Interviewer: The starting design is a 90-residue minibinder against a Gfo/Idh/MocA family protein from Geobacillus, possibly just one domain of it.

Target: MTRVKVGILGAGGIAKVHTSILKKDERVQIIGVADIVEERADALAKEAGEAKAVKSLEELFDLGVDAVYVTTPNTMHVEPVLKCLENNVHVFSEKPMATSLEGAEQIRQAAERSKVIYNLGMNRRYASVYKRVKELIDSGEVTPIWLM

Starting design: SDSDSGLSASERARIIRELFARAALMTTYIDLLKKYFPGNKKARKSIIEKLAELPKIPPEDRDDFKAKVVKEVSPEDAEKLKKVFEEEAN

Predicted structure:
Amino acid sequence: MTRVKVGILGAGGIAKVHTSILKKDERVQIIGVADIVEERADALAKEAGEAKAVKSLEELFDLGVDAVYVTTPNTMHVEPVLKCLENNVHVFSEKPMATSLEGAEQIRQAAERSKVIYNLGMNRRYASVYKRVKELIDSGEVTPIWLM
Amino acid sequence: SDSDSGLSASERARIIRELFARAALMTTYIDLLKKYFPGNKKARKSIIEKLAELPKIPPEDRDDFKAKVVKEVSPEDAEKLKKVFEEEAN
């Protein structure tokens, strides 16, 4: 059976939960786990069974992932999400990615232009952040940096 | 990619949307369990393991599943877990 190829970026406790759930879905193959800490990537890749431990998001792209779960700390989400969108890789981000309105707007605009799925681990709080960003731009109070 | 010829891009996207929706639900529970069970990794891990099947359960059957999980934990943990479920619903 052909399976969706999934990569996991980050190998902490939250990544372990997603891995355990994904392993139970026969439509999914976890093909790679990336973490800058080699020991954590190795351990989670072993838990995943068929996954390779790699050191970077770019290596996950080289493995041919269809989708990436970004589980790294909040302050590190903007760049990996943008890279996934730019590489036409579907991306899940556990939390709103940016600690700034600028970063959140960059991701929102890249996701609007992309043909791939971008899903935030959205709860009601994070949804209101996106609504507030849109209000500020529509009112002229914030100029998106990408327009420069 | 469609290189495997067994799944179209549309079918992959449908599966991925489902996977991501399930991941979002579990992320919410992970965060709420940290809030209500601070400093108790053993309880959080045990409860997460019990909740792992919840995203696959049809929404109309989830209340019954949650009630079963509440009965499987200690009375003290049960009260905290009910608060987790109440907050997620709101």

How does it sit?

Designer: Its first helix lies across the target's strands and a neighbouring helix. Binder I15, I16, L19, F20 and A23 meet a largely hydrophobic surface that includes target V4, L22, V28, Y69, F92 and I117. Binder E18 and R22 form salt bridges with target R27 and D25, while the second helix reaches target V17 and K24. All structures and outcomes here are computed, with no measurement to confirm them.

Interviewer: The first round tries F20Q/A89G. What happens?

Designer: The modelled interface deteriorates sharply. Binder F20 rests against target A67, Y69, H90, V91, F92, I117 and N119. Glutamine hydrogen-bonds to the V91 backbone but otherwise keeps only F92 and N119. Position 89 has no stable contact either way, so the lost ring is the likelier cause.

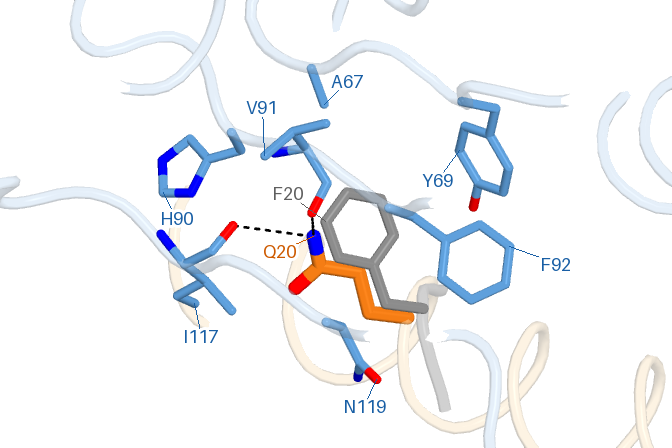
F20Q beside target Y69, H90, V91 and F92, with the old side chain gray, the new one orange and target residues blue. In every panel, a dashed line is a polar contact in that particular model; the text follows the consensus of the predictions, so the two can differ.

Interviewer: And L7R/F20N?

Designer: Again the modelled interface deteriorates badly. Asparagine retains only target F92 and N119, and arginine gives up the leucine's contact with target T2. A small amide probably cannot fill the space that suits phenylalanine.

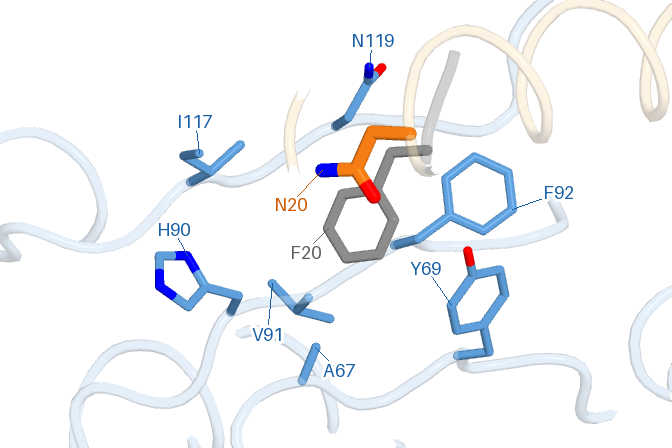
F20N among target Y69, F92, I117 and N119.

Interviewer: What about A24R/T27S?

Designer: The modelled interface improves. Binder A24 only grazes the target, whereas arginine reaches F92 and hydrogen-bonds to N119 and the backbone of S93 and E94. At binder position 27, serine turns a simple contact with target E94 into a hydrogen bond. Longer reach and better polar pairing may both help. This becomes the incumbent.

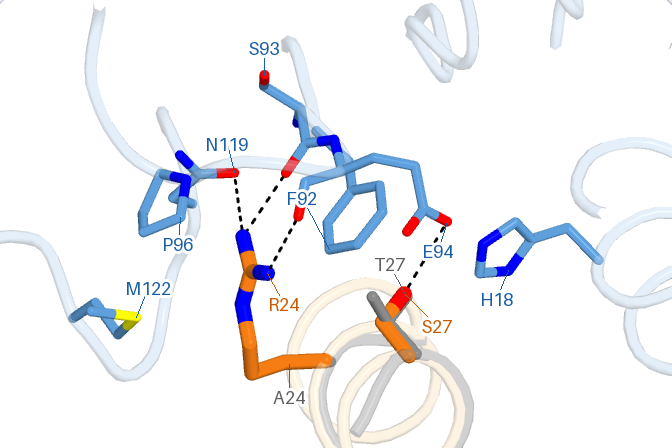
A24R/T27S near target F92, S93, E94 and N119.

Interviewer: From there, L7M/A23Q?

Designer: That pair makes the modelled interface deteriorate. Methionine touches target T2 as leucine does. Binder A23 sits against target Y69 and F92; glutamine keeps both, adds I21 and L22, and hydrogen-bonds to H18. Despite the extra contacts, it may crowd a spot sized for alanine.

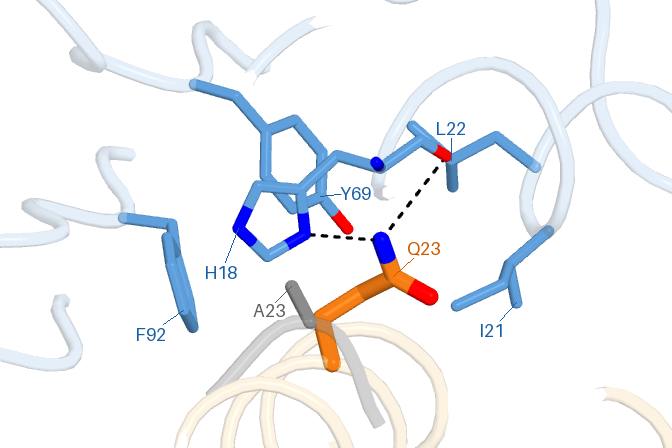
A23Q among target H18, I21, L22, Y69 and F92.

Interviewer: How does F20W/S27Y fare?

Designer: The modelled interface deteriorates. Tryptophan covers much the same surface as phenylalanine and bonds to the target's I117 backbone. Tyrosine swaps the hydrogen bond to target E94 for one to H18 and spreads toward I14. Meanwhile binder A23 loses target Y69 and binder I30 loses V17, suggesting that the added bulk disturbs the helix's seating.

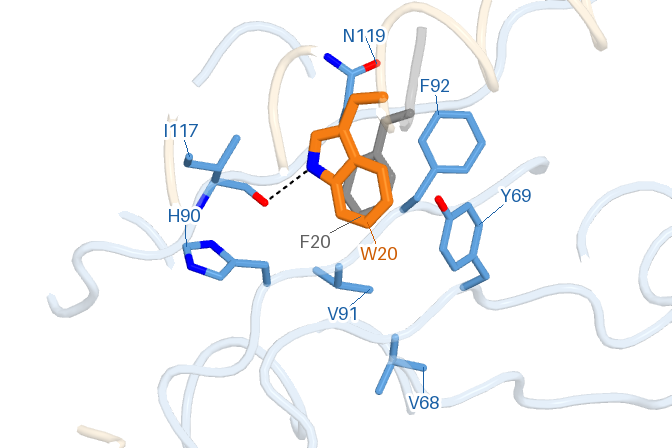
F20W beside target Y69, H90, F92 and I117.

Interviewer: Next comes L19I/A52L.

Designer: With these, the modelled interface improves. Isoleucine keeps target L22 and V28, and its backbone gains a hydrogen bond to target Y69. On the second helix, leucine settles against target S20 and I21, where alanine hardly reaches the surface. Both plausibly tighten the fit, though their shares cannot be separated. They join A24R/T27S in the incumbent.

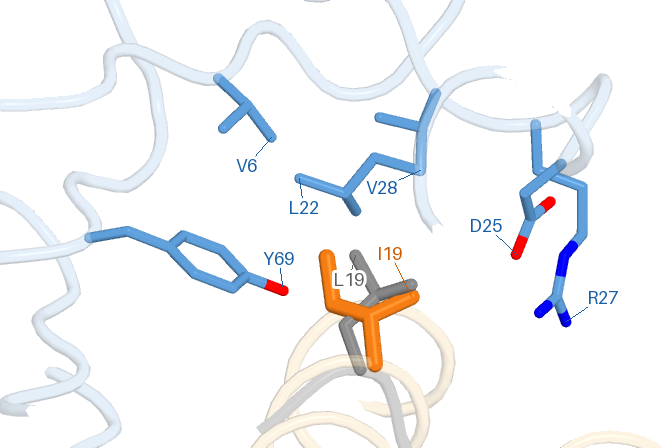
L19I near target L22, V28 and Y69.

Interviewer: What does S5D/E53D do?

Designer: The modelled interface holds about level, so the incumbent stays. Aspartate preserves the glutamate's salt bridge with target K24, and position 5 loses only a faint touch on target T2. The shorter acid appears sufficient.

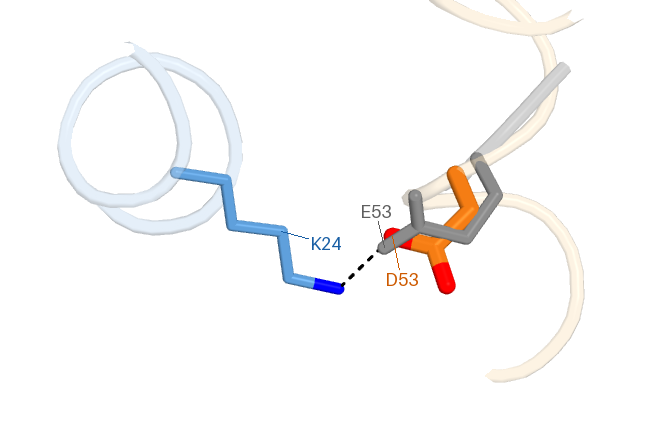
E53D with target K24.

Interviewer: And I15M/R22H?

Designer: There is a steep deterioration in the modelled interface. Methionine retains the isoleucine's partners, target V4 and R27. Histidine, however, loses the arginine's salt bridge to target D25. Being shorter and mostly uncharged, it is a poor substitute, which may explain the result, although the methionine could contribute.

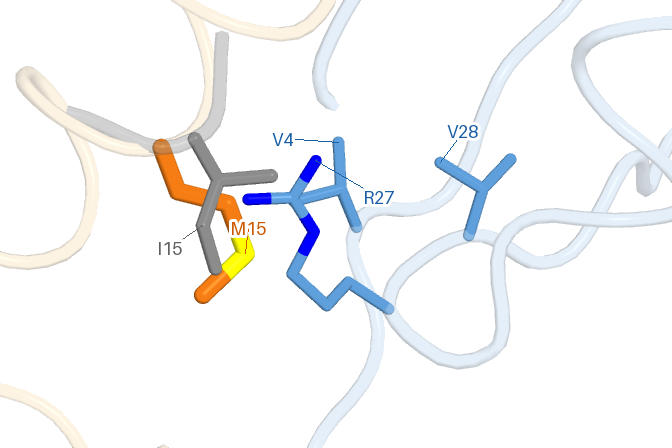
I15M beside target V4, R27 and V28.

Interviewer: Suppose the changes are R24K/K56T.

Designer: The modelled interface is essentially unchanged, and the incumbent stands. Lysine at 24 only brushes target F92, N119 and L120, without the arginine's hydrogen bonds. Threonine drops binder K56's bond to the target's K24 backbone. The contacts don't explain the tolerance, but those particular bonds seem dispensable.

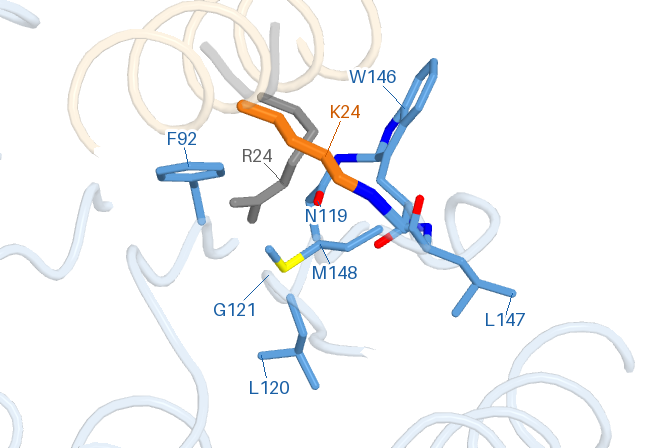
R24K near target F92, N119, L120 and G121.

Interviewer: What about A23M/K35V?

Designer: The modelled interface deteriorates severely. Valine removes a positive charge near target R124, which should be harmless to the interface. Methionine extends beyond the alanine's contacts to target H18 and L22, while binder I19 and F20 both lose target Y69. As with glutamine, a long side chain at 23 seems to unsettle its neighbours.

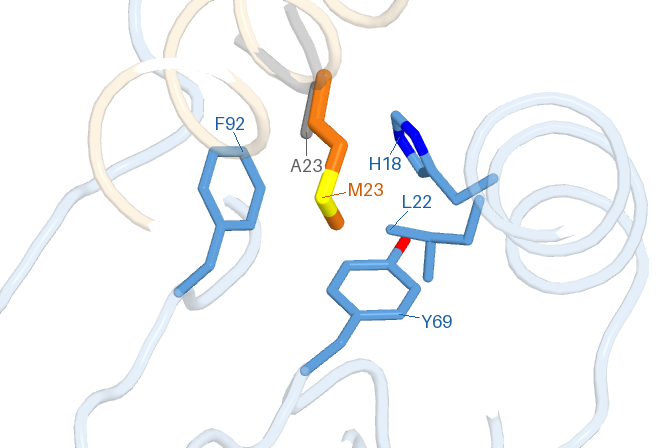
A23M among target H18, L22, Y69 and F92.

Interviewer: The next round is E18Y/K56W.

Designer: Here the modelled interface deteriorates. Tyrosine cannot replace the glutamate's salt bridge with target R27, and binder R22's bridge to target D25 goes too. Tryptophan loses the lysine's hold on target K24 and finds no lasting partner. Since threonine at 56 is tolerated, the broken charge pairs are the stronger suspect.

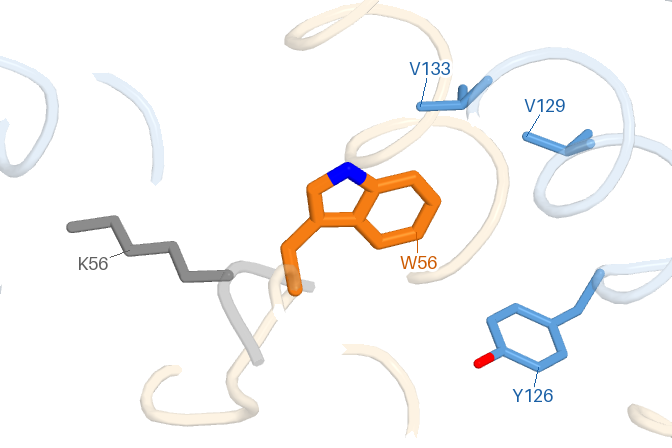
K56W with target Y126, V129 and V133, the old binder laid onto the new pose.

Interviewer: And S27Y/K56Q?

Designer: A large deterioration of the modelled interface follows. Tyrosine again trades the hydrogen bond to target E94 for one to H18, and glutamine lets go of target K24. Binder A23 loses target Y69, just as in the earlier round with S27Y, so the ring at 27 probably takes too much room.

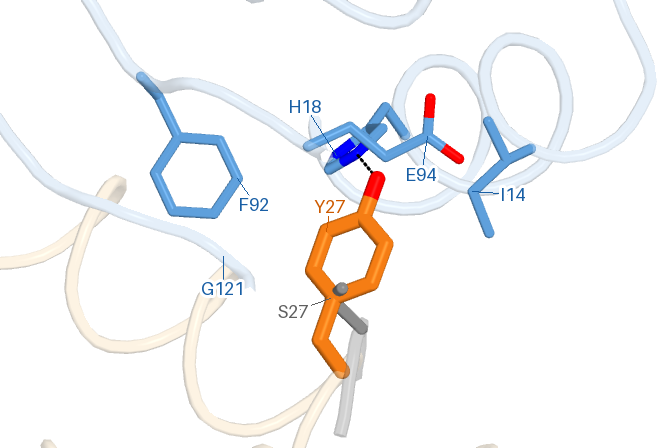
S27Y among target I14, H18, F92, E94 and G121.

Interviewer: What comes of R24A/K56G?

Designer: The modelled interface deteriorates. Alanine touches only target G121, giving up F92, S93 and N119. Glycine loses target K24, as does binder E53. Set beside R24K/K56T, this suggests that a long, basic residue at 24 is useful, though glycine could also be loosening the second helix.

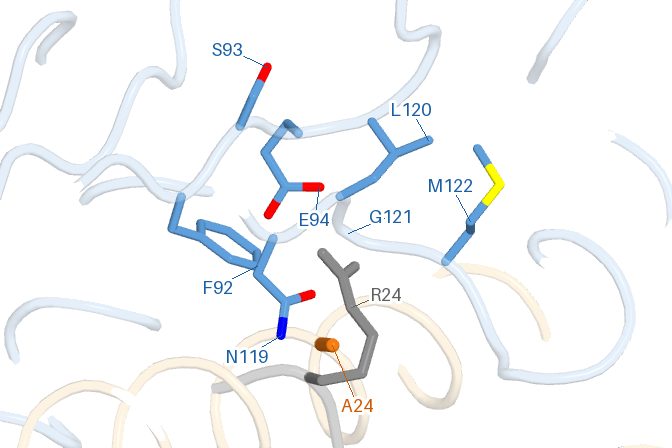
R24A near target F92, S93, N119 and G121.

Interviewer: How about F20L/E53P?

Designer: Under those changes the modelled interface deteriorates. Leucine keeps target Y69, F92 and I117 but no longer spans the site to A67, H90 and V91, so hydrophobicity alone may not be enough. Proline removes the salt bridge to target K24 and tends to distort helices, so either change could be responsible.

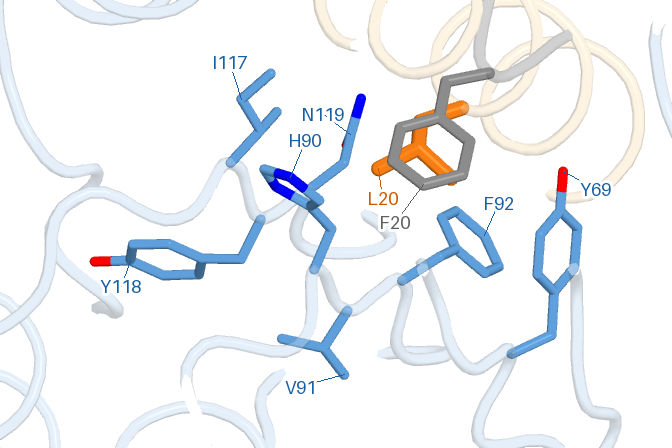
F20L beside target Y69, H90, V91, F92 and I117.

Interviewer: Then I16V/I19Y?

Designer: The modelled interface deteriorates greatly. Valine keeps target H90 and I117 but falls short of V4. Tyrosine retains target L22 and V28 and hydrogen-bonds to D25 and R27, but the backbone bond to target Y69 disappears. Shrinking one side chain while enlarging its neighbour probably spoils the close hydrophobic fit.

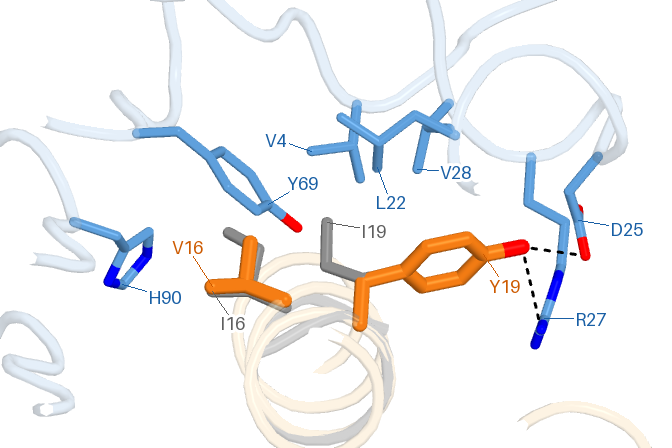
I16V/I19Y with target V4, L22, D25, R27, V28 and Y69.

Interviewer: What follows from I15E/R22S?

Designer: The modelled interface deteriorates, and the binder shifts position. Glutamate stays against target R27 but leaves V4, a hydrophobic partner better suited to isoleucine. Serine cannot bridge to target D25, and binder I19 loses target L22 and Y69. Both changes may weaken the anchoring of this stretch.

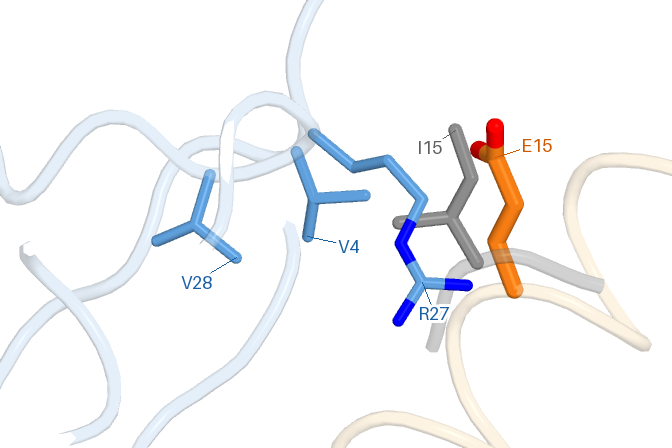
I15E near target V4, R27 and V28.

Interviewer: And F20Y/A21Q?

Designer: The result is a deterioration in the modelled interface. Position 21 only skims target N119, before and after. Tyrosine keeps most of the phenylalanine's contacts and adds hydrogen bonds to the backbone of target V68, H90, V91 and F92, yet binder R24 loses target F92 and S93. Burying the hydroxyl may cost more than those bonds repay.

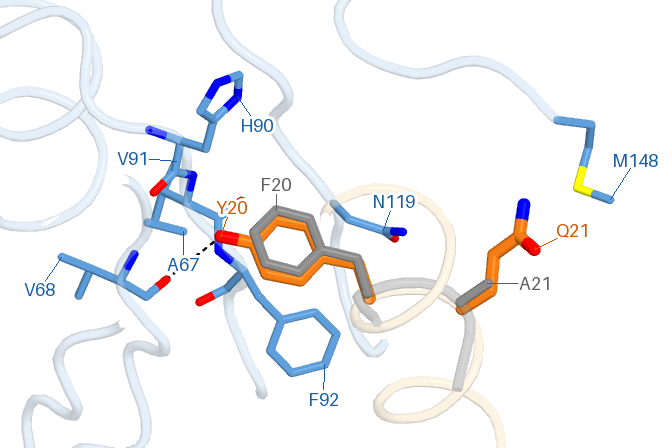
F20Y/A21Q with target V68, H90, V91, F92 and N119.

Interviewer: What does R14W/K34Y do?

Designer: It leaves the modelled interface much as it is. The changes remove positive charges near target R27 and K95, but tryptophan scarcely meets R27 and tyrosine finds no stable contact. These like-charge pairings apparently cost little, and the incumbent remains.

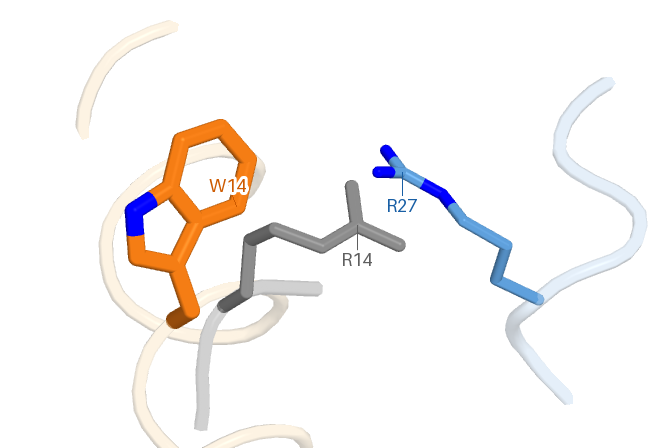
R14W beside target R27.

Interviewer: Which design comes out best overall?

Designer: The one carrying L19I/A24R/T27S/A52L. Its modelled interface improves on the start and is confidently predicted.

Its sequence: SDSDSGLSASERARIIREIFARARLMSTYIDLLKKYFPGNKKARKSIIEKLLELPKIPPEDRDDFKAKVVKEVSPEDAEKLKKVFEEEAN

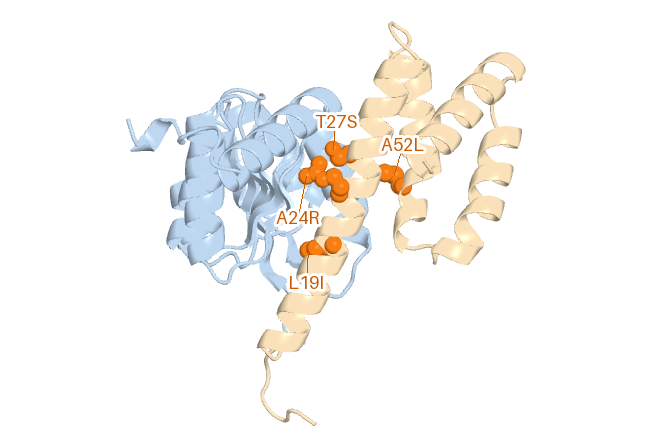
The whole final complex, target pale blue and binder pale orange, with side chains that differ from the start as orange spheres.

Interviewer: So what does this target want from a binder?

Designer: The predictions favor a closely fitted hydrophobic face on the first helix, centred on phenylalanine at 20 against target Y69, H90, V91, F92 and I117. Around it they favor isoleucines at 15, 16 and 19, covering target V4, L22 and V28, with leucine at 52 meeting target I21. Positions 23 and 27 seem to need small residues, alanine and serine, while 24 suits a long, basic one. At the edge, binder E18 and R22 are worth keeping opposite target R27 and D25. Position 56 looks more forgiving.

Because the changes come in pairs, each preference is an inference. Still, the predictions argue against replacing F20, adding bulk at 23 or 27, or breaking the salt bridges of 18 and 22, even when the new residue offers extra hydrogen bonds.